Researcher: The target is the thermostable hemolysin from Congregibacter: MNNFVFSMVDAASEDYAASVEFALAAYGSSPLQSIRQAFPSYACMYRHAKLAAVCGVRGANRGLFLEQFMEERADDYIARHEGSPVARSAIAELGAFYARSPALVPMFATQIEKMLGGQGYSHALVLSPSAAGTLADWCKERATMAVASDHRPGDPQEPKTLKVSVIALDA

The starting minibinder is: SVEEFIERVVELAREYVPSLTDEELEEARRALRAVFPGVDVAPIYEEMEEVRRREPHLALRVVARELRKSPEGRGLIVRLLMAFV

Structure prediction before any mutation:
Amino acid sequence: MNNFVFSMVDAASEDYAASVEFALAAYGSSPLQSIRQAFPSYACMYRHAKLAAVCGVRGANRGLFLEQFMEERADDYIARHEGSPVARSAIAELGAFYARSPALVPMFATQIEKMLGGQGYSHALVLSPSAAGTLADWCKERATMAVASDHRPGDPQEPKTLKVSVIALDA
Amino acid sequence: SVEEFIERVVELAREYVPSLTDEELEEARRALRAVFPGVDVAPIYEEMEEVRRREPHLALRVVARELRKSPEGRGLIVRLLMAFV
Repeated sequence: MNNFVFSMVDAASEDYAASVEFALAAYGSSPLQSIRQAFPSYACMYRHAKLAAVCGVRGANRGLFLEQFMEERADDYIARHEGSPVARSAIAELGAFYARSPALVPMFATQIEKMLGGQGYSHALVLSPSAAGTLADWCKERATMAVASDHRPGDPQEPKTLKVSVIALDA
Repeated sequence: SVEEFIERVVELAREYVPSLTDEELEEARRALRAVFPGVDVAPIYEEMEEVRRREPHLALRVVARELRKSPEGRGLIVRLLMAFV
């Protein structure tokens, strides 16, 4: 049964508010929830005409949130790992990811690559660990950079390291 | 002053993320006040403005670099990243 529809939804679309609300369901309240709502568009998957997964998409022409915490600019970092220059306009940032079921993620990741590649993006940034970071398991991960560590004295658990992963979108 | 620096950082954050609410901006000011009260912000402000004129989407990287220099600033970075989805 193959009743999936995929589309890019921007703020001009009547579906934009529903996409934002769907993404918010995954993350609960946060003092900085507007960062999620700053995504200008969403990659959306519908199953049987109902929203089944979303992922927020931002291009470098709006600035990249994760880039602000990287030790080098995203285009330089990607170019070094690829061995050739990458235009900033070809770099996306993904977040606000939510799927109704983890079983949907491999198909959604394939369609995100296809949709964003069709818009001229060659690479994307995701935060790991995070919901969007699971895309690094299904897309071609090219590089990772540690950007923060949450170590608490006296905590016997391993310190959490937050990383920016670079994924290729033209596989 | 530190307060002038914080207001400029908040102004840049709003240019970058126009959907920030007044409540969220006030939380950001409070968090920044906890990080910077002993820091000479003048050279940081000058560098941030220089970067903004040339590469406006990279100016807040200057602030993030300074945040990494203290435990309070590193904690703020984690909070900001965990709010990102």

Modeller: All structures and binding effects here are model predictions, so experiments might show something different.

Researcher: What does mutating the binder's loop residue Leu20 to Phe do?

Modeller: It is expected to help. Leu20 has no steady target contact, whereas the larger ring reaches the target's Ile35, probably adding hydrophobic burial. This variant becomes the current lead.

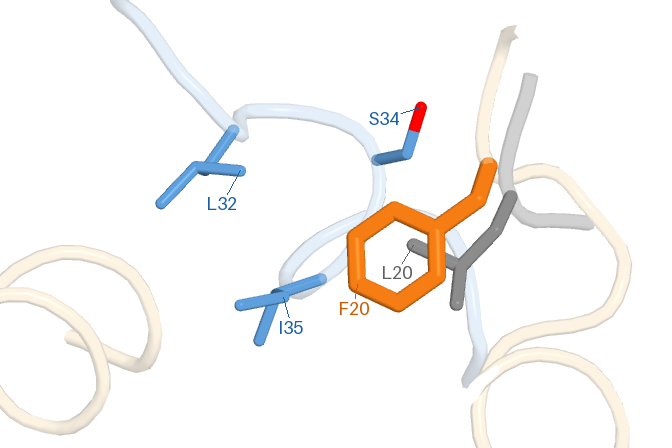
Leu20 to Phe beside target Leu32, Ser34 and Ile35, with the old side chain gray, the new one orange and target residues blue. Only one of the repeated predictions is pictured each time, with dashes for its possible hydrogen bonds; the description keeps to bonds found in a majority of the models.

Researcher: What about adding Val35 to Ala, in the second helix, and Val78 to Tyr, in the last?

Modeller: Predicted affinity rises, and both mutations carry forward. Binder position 35 makes no steady contact either way. Val78 meets only the target's Asp150, while Tyr also covers Ala148, Ser149, Lys160 and Leu162. That broader packing is the likelier cause, though neither mutation is tested alone.

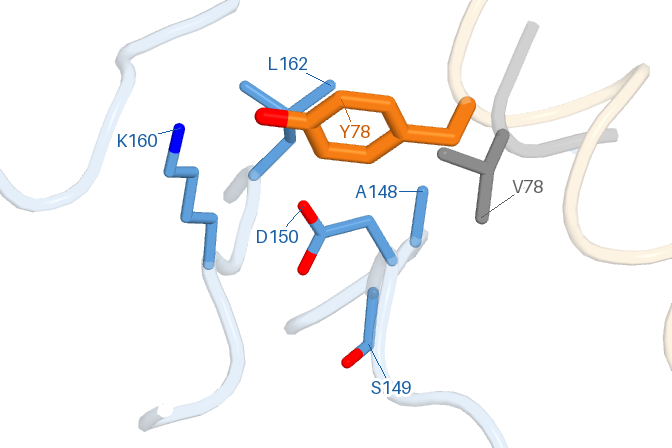
Val78 to Tyr with target Ala148, Ser149, Asp150, Lys160 and Leu162.

Researcher: And Phe20 to Tyr with His57 to Leu, both in loops?

Modeller: The pair ranks worse than the current lead. There, Phe20 lies against target Leu32 as well as Ile35; Tyr keeps only Ile35, perhaps because its hydroxyl suits that greasy patch poorly. Leu57 preserves histidine's contacts with target Gly63 and Gln68, but could still share the blame.

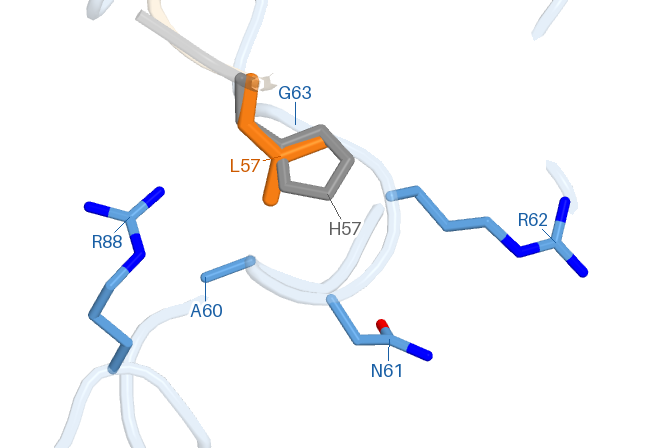
His57 to Leu near target Asn61, Arg62, Gly63 and Arg88.

Researcher: How does Leu60 to Ile fare, in the fourth helix?

Modeller: It is expected to hurt. Both side chains rest on target Gln68, so the local contacts don't explain it. Isoleucine's branching near the backbone may shift the helix, since binder Arg68 loses its hydrogen bond to target Val147.

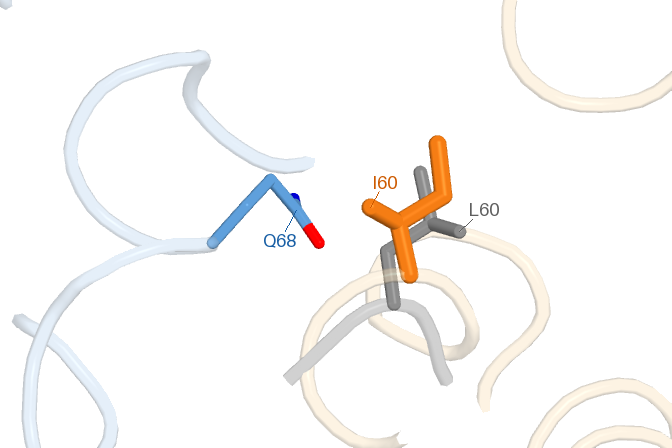
Leu60 to Ile beside target Gln68.

Researcher: In that same helix, what about Arg61 to His with Arg68 to Val?

Modeller: Predicted affinity falls sharply, and the model cannot place the binder reliably. In the current lead, Arg61 hydrogen-bonds to the target backbone at Glu67, Met70 and Glu71, and Arg68 does so at Phe69 and Val147. Long arginines suit backbone carbonyls, which the shorter replacements presumably cannot engage, but their separate costs are unknown.

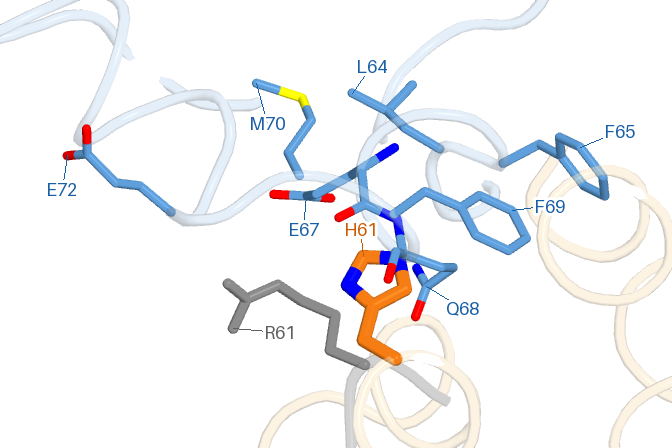
Arg61 to His, laid onto the earlier design's pose, near target Glu67, Gln68, Met70 and Glu72.

Researcher: What happens with Phe84 to Ile, near the binder's end?

Modeller: This variant is less likely to bind, by the model. Phe84 sits among target Ile35, Phe39, Phe65, Leu66, Glu93, Leu94, Gly95 and Leu127. Ile keeps the backbone hydrogen bond with target Ala96 but packs only against Ile35 and Phe65, apparently underfilling a largely hydrophobic pocket.

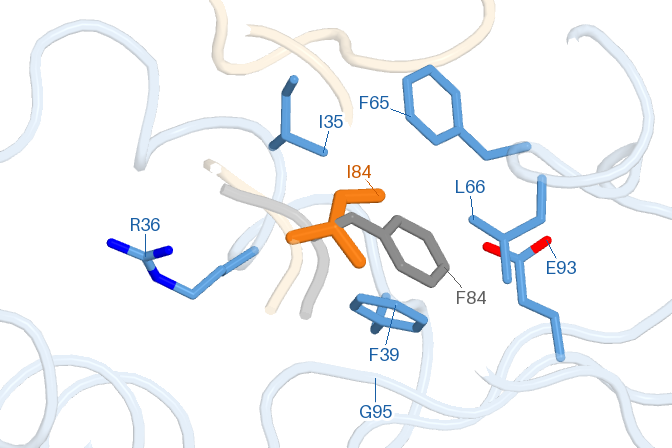
Phe84 to Ile among target Ile35, Phe39, Phe65, Leu66, Glu93 and Gly95.

Researcher: And Phe20 to Met together with His57 to Ala?

Modeller: Together they are predicted to diminish binding. Met leaves target Leu32 and Ile35 and only grazes Ser34. Ala keeps the backbone bond to target Gln68 but no longer reaches Gly63. Either loss of packing could be responsible.

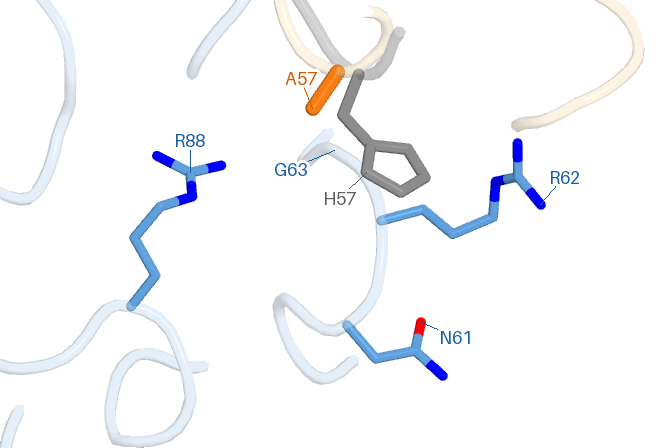
His57 to Ala near target Asn61, Arg62, Gly63 and Arg88.

Researcher: What about Glu55 to Ser and His57 to Ser, in the same loop?

Modeller: That ranks worse. Position 55 only brushes target Arg73 before and after, although serine gives up a complementary charge. Ser57 retains the backbone bond to target Gln68 and loses the packing on Gly63. Binder Tyr16, Val17 and Arg68 also shed contacts, so the cause may be spread out.

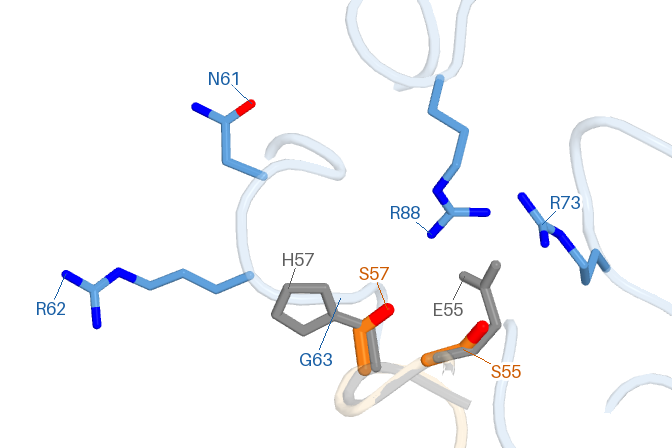
His57 to Ser and Glu55 to Ser near target Arg62, Gly63, Arg73 and Arg88.

Researcher: How about Leu60 to Asp with Pro71 to Asn, in the last helix?

Modeller: The variant is far less likely to bind, by the model, and has no dependable docked position. Asp puts a charge where leucine lies against target Gln68. Pro71 has no steady target contact but may help shape the binder, so either mutation could matter.

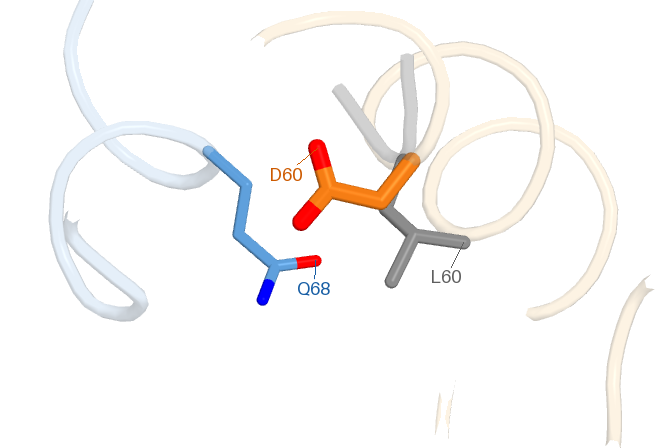
Leu60 to Asp beside target Gln68.

Researcher: And Arg68 to Phe with Leu80 to Arg, in the last helix?

Modeller: Predicted affinity falls steeply. Phe68 packs against target Phe69 but cannot make arginine's hydrogen bonds to the backbone there and at Val147. Leu80 contacts target Leu32, Ile35 and Phe69, whereas Arg just skims Leu32. Both swaps look chemically mismatched, removing a hydrogen-bond donor and bringing charge to a hydrophobic patch.

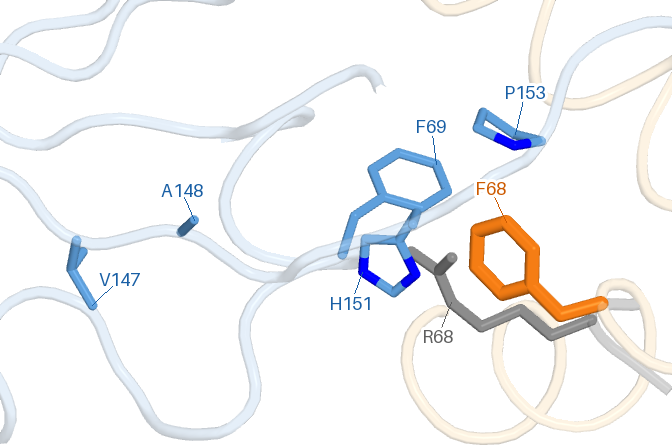
Arg68 to Phe near target Phe69, Val147 and Ala148.

Researcher: In that helix again, what do Arg79 to Leu and Leu81 to Ser do?

Modeller: They are expected to hurt a great deal. Leu79 sits more firmly on target Leu32 than arginine does. However, Leu81 nestles against target Phe65, Phe69, Leu127 and Val147, and small, polar serine makes only glancing contacts. That lost burial is the likelier cause, though it isn't isolated.

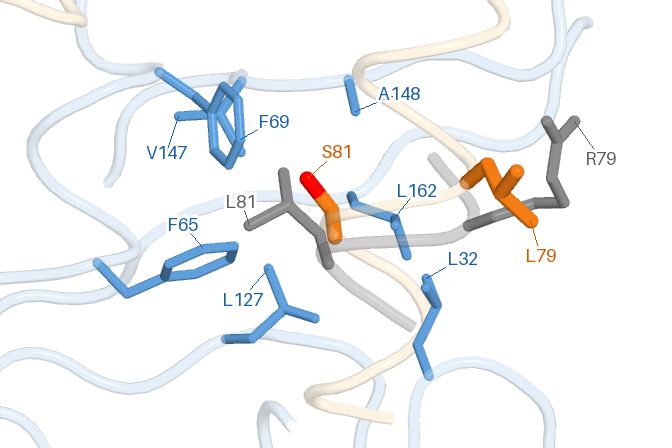
Leu81 to Ser and Arg79 to Leu near target Leu32, Phe65, Phe69, Leu127 and Val147.

Researcher: What about Ala83 to Gly, a little further along?

Modeller: Predicted affinity is about unchanged, and the current lead stays. Gly loses packing on target Leu32 and Ile35 but keeps the backbone hydrogen bond to Arg36, suggesting that the methyl group contributes little.

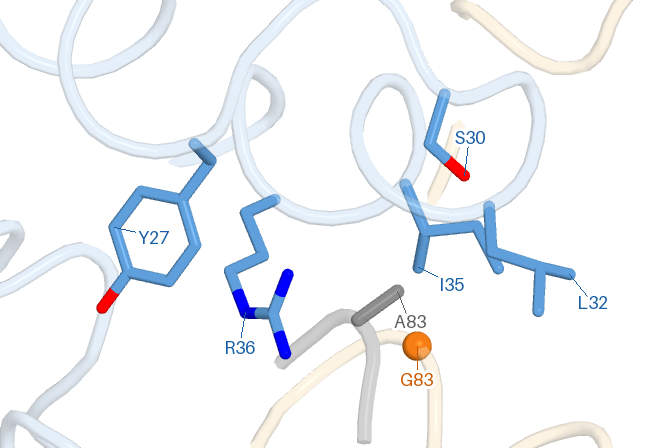
Ala83 to Gly near target Leu32, Ile35 and Arg36.

Researcher: And Ala28 to Ile, in the second helix, with Leu80 to Val?

Modeller: This pair is predicted to boost binding and becomes the current lead. Ile28 reaches target Leu32, which alanine does not steadily touch. Val80 gives up target Leu32 and Phe69, keeps Ile35 and gains Phe65. The two may cover this hydrophobic surface better together, but neither can be credited alone.

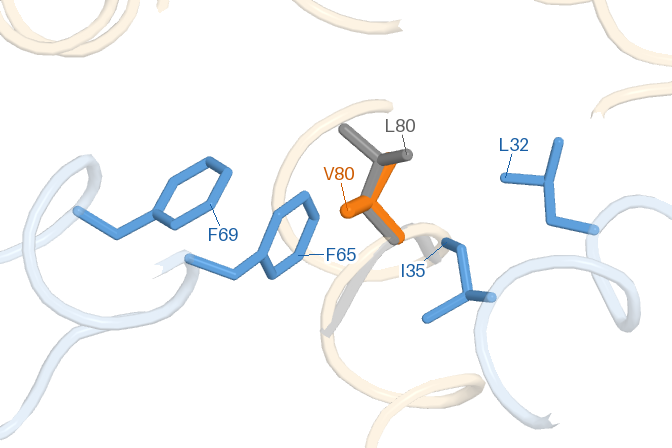
Leu80 to Val with target Leu32, Ile35, Phe65 and Phe69.

Researcher: What does the loop mutation Ser19 to Asp do?

Modeller: It ranks about the same and is not kept. Ser19 has a backbone hydrogen bond with target Ser34, while Asp hardly meets that residue. The bond seems dispensable.

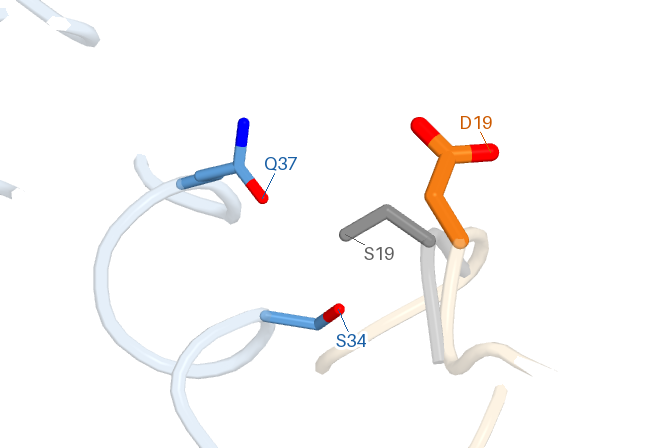
Ser19 to Asp near target Ser34 and Gln37.

Researcher: How about Ala59 to Tyr, in the fourth helix, with Leu81 to Phe?

Modeller: Predicted affinity falls. Position 59 only grazes target Gln68 either way. Phe81 keeps target Phe69 and Leu127 but trades Val147 for Leu162, while binder Tyr16 and Arg61 lose contacts. Added bulk at either site may nudge the binder out of place.

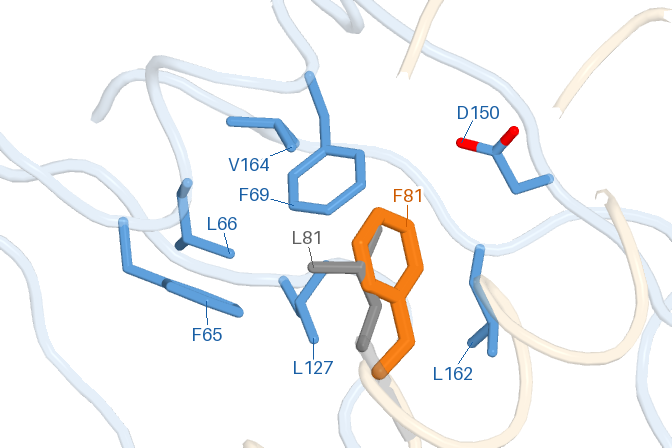
Leu81 to Phe near target Phe65, Phe69, Leu127 and Leu162.

Researcher: And Phe84 to Ala?

Modeller: It is expected to hurt. Ala makes only faint contacts around the pocket that the ring fills, and the backbone bond with target Ala96 is gone. As with Ile, a smaller side chain seems to leave too much empty space.

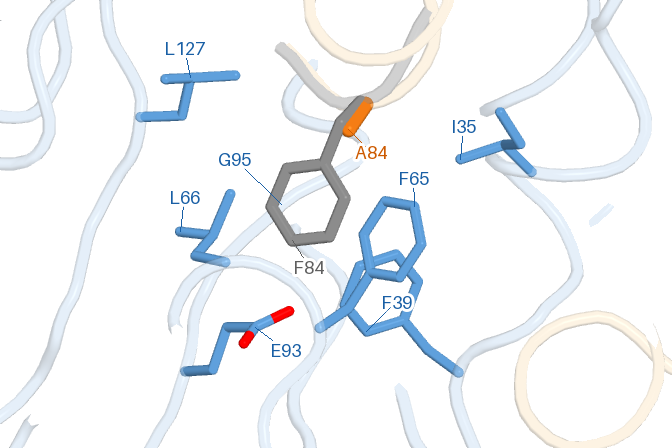
Phe84 to Ala among target Ile35, Phe39, Phe65, Leu66 and Leu127.

Researcher: What about Leu60 to Trp with Arg68 to Asp?

Modeller: That ranks far worse. Trp adds target Phe69 to its packing on Gln68, though the backbone bond to Gln68 disappears. Asp68 has no steady target contact, plausibly because a short, negative side chain cannot donate hydrogen bonds to the carbonyls that arginine reaches. Trp may also contribute to the drop.

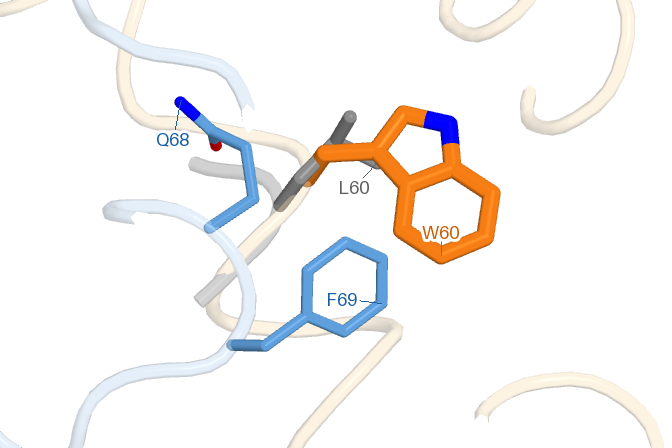
Leu60 to Trp beside target Gln68 and Phe69.

Researcher: Which design comes out best overall?

Modeller: The one combining Leu20 to Phe, Ala28 to Ile, Val35 to Ala, Val78 to Tyr and Leu80 to Val. It is far more likely to bind than the start, by the model, and its interface is confidently predicted.

Its sequence is: SVEEFIERVVELAREYVPSFTDEELEEIRRALRAAFPGVDVAPIYEEMEEVRRREPHLALRVVARELRKSPEGRGLIYRVLMAFV

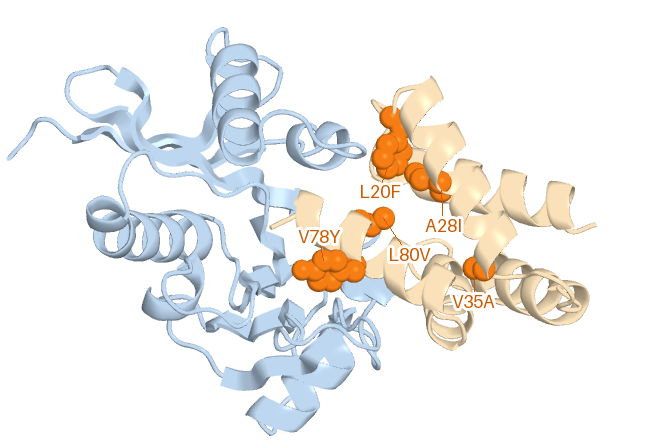
The final complex, with the target pale blue, the binder pale orange and side chains that differ from the start as orange spheres.

Researcher: So what does this target want from a binder?

Modeller: The predictions favor well-fitted hydrophobic packing flanked by hydrogen bonds to the target's backbone. Binder Phe84 fills the pocket around target Phe39, Phe65 and Leu66, and Leu81 covers Phe69 and Leu127. Binder Phe20, Ile28 and Val80 cover the patch around target Leu32 and Ile35, while Tyr78 spreads over Ala148 to Asp150 and Leu162. Binder Arg61 and Arg68 supply long hydrogen-bond donors, with Leu60 against target Gln68.

The predictions argue against shrinking Phe84 or swapping Leu60 for Ile. Less certainly, since these mutations come in pairs, they disfavor polar residues at binder positions 80 and 81 and replacing His57, Arg61 or Arg68. Positions 19 and 83 tolerate the changes tried.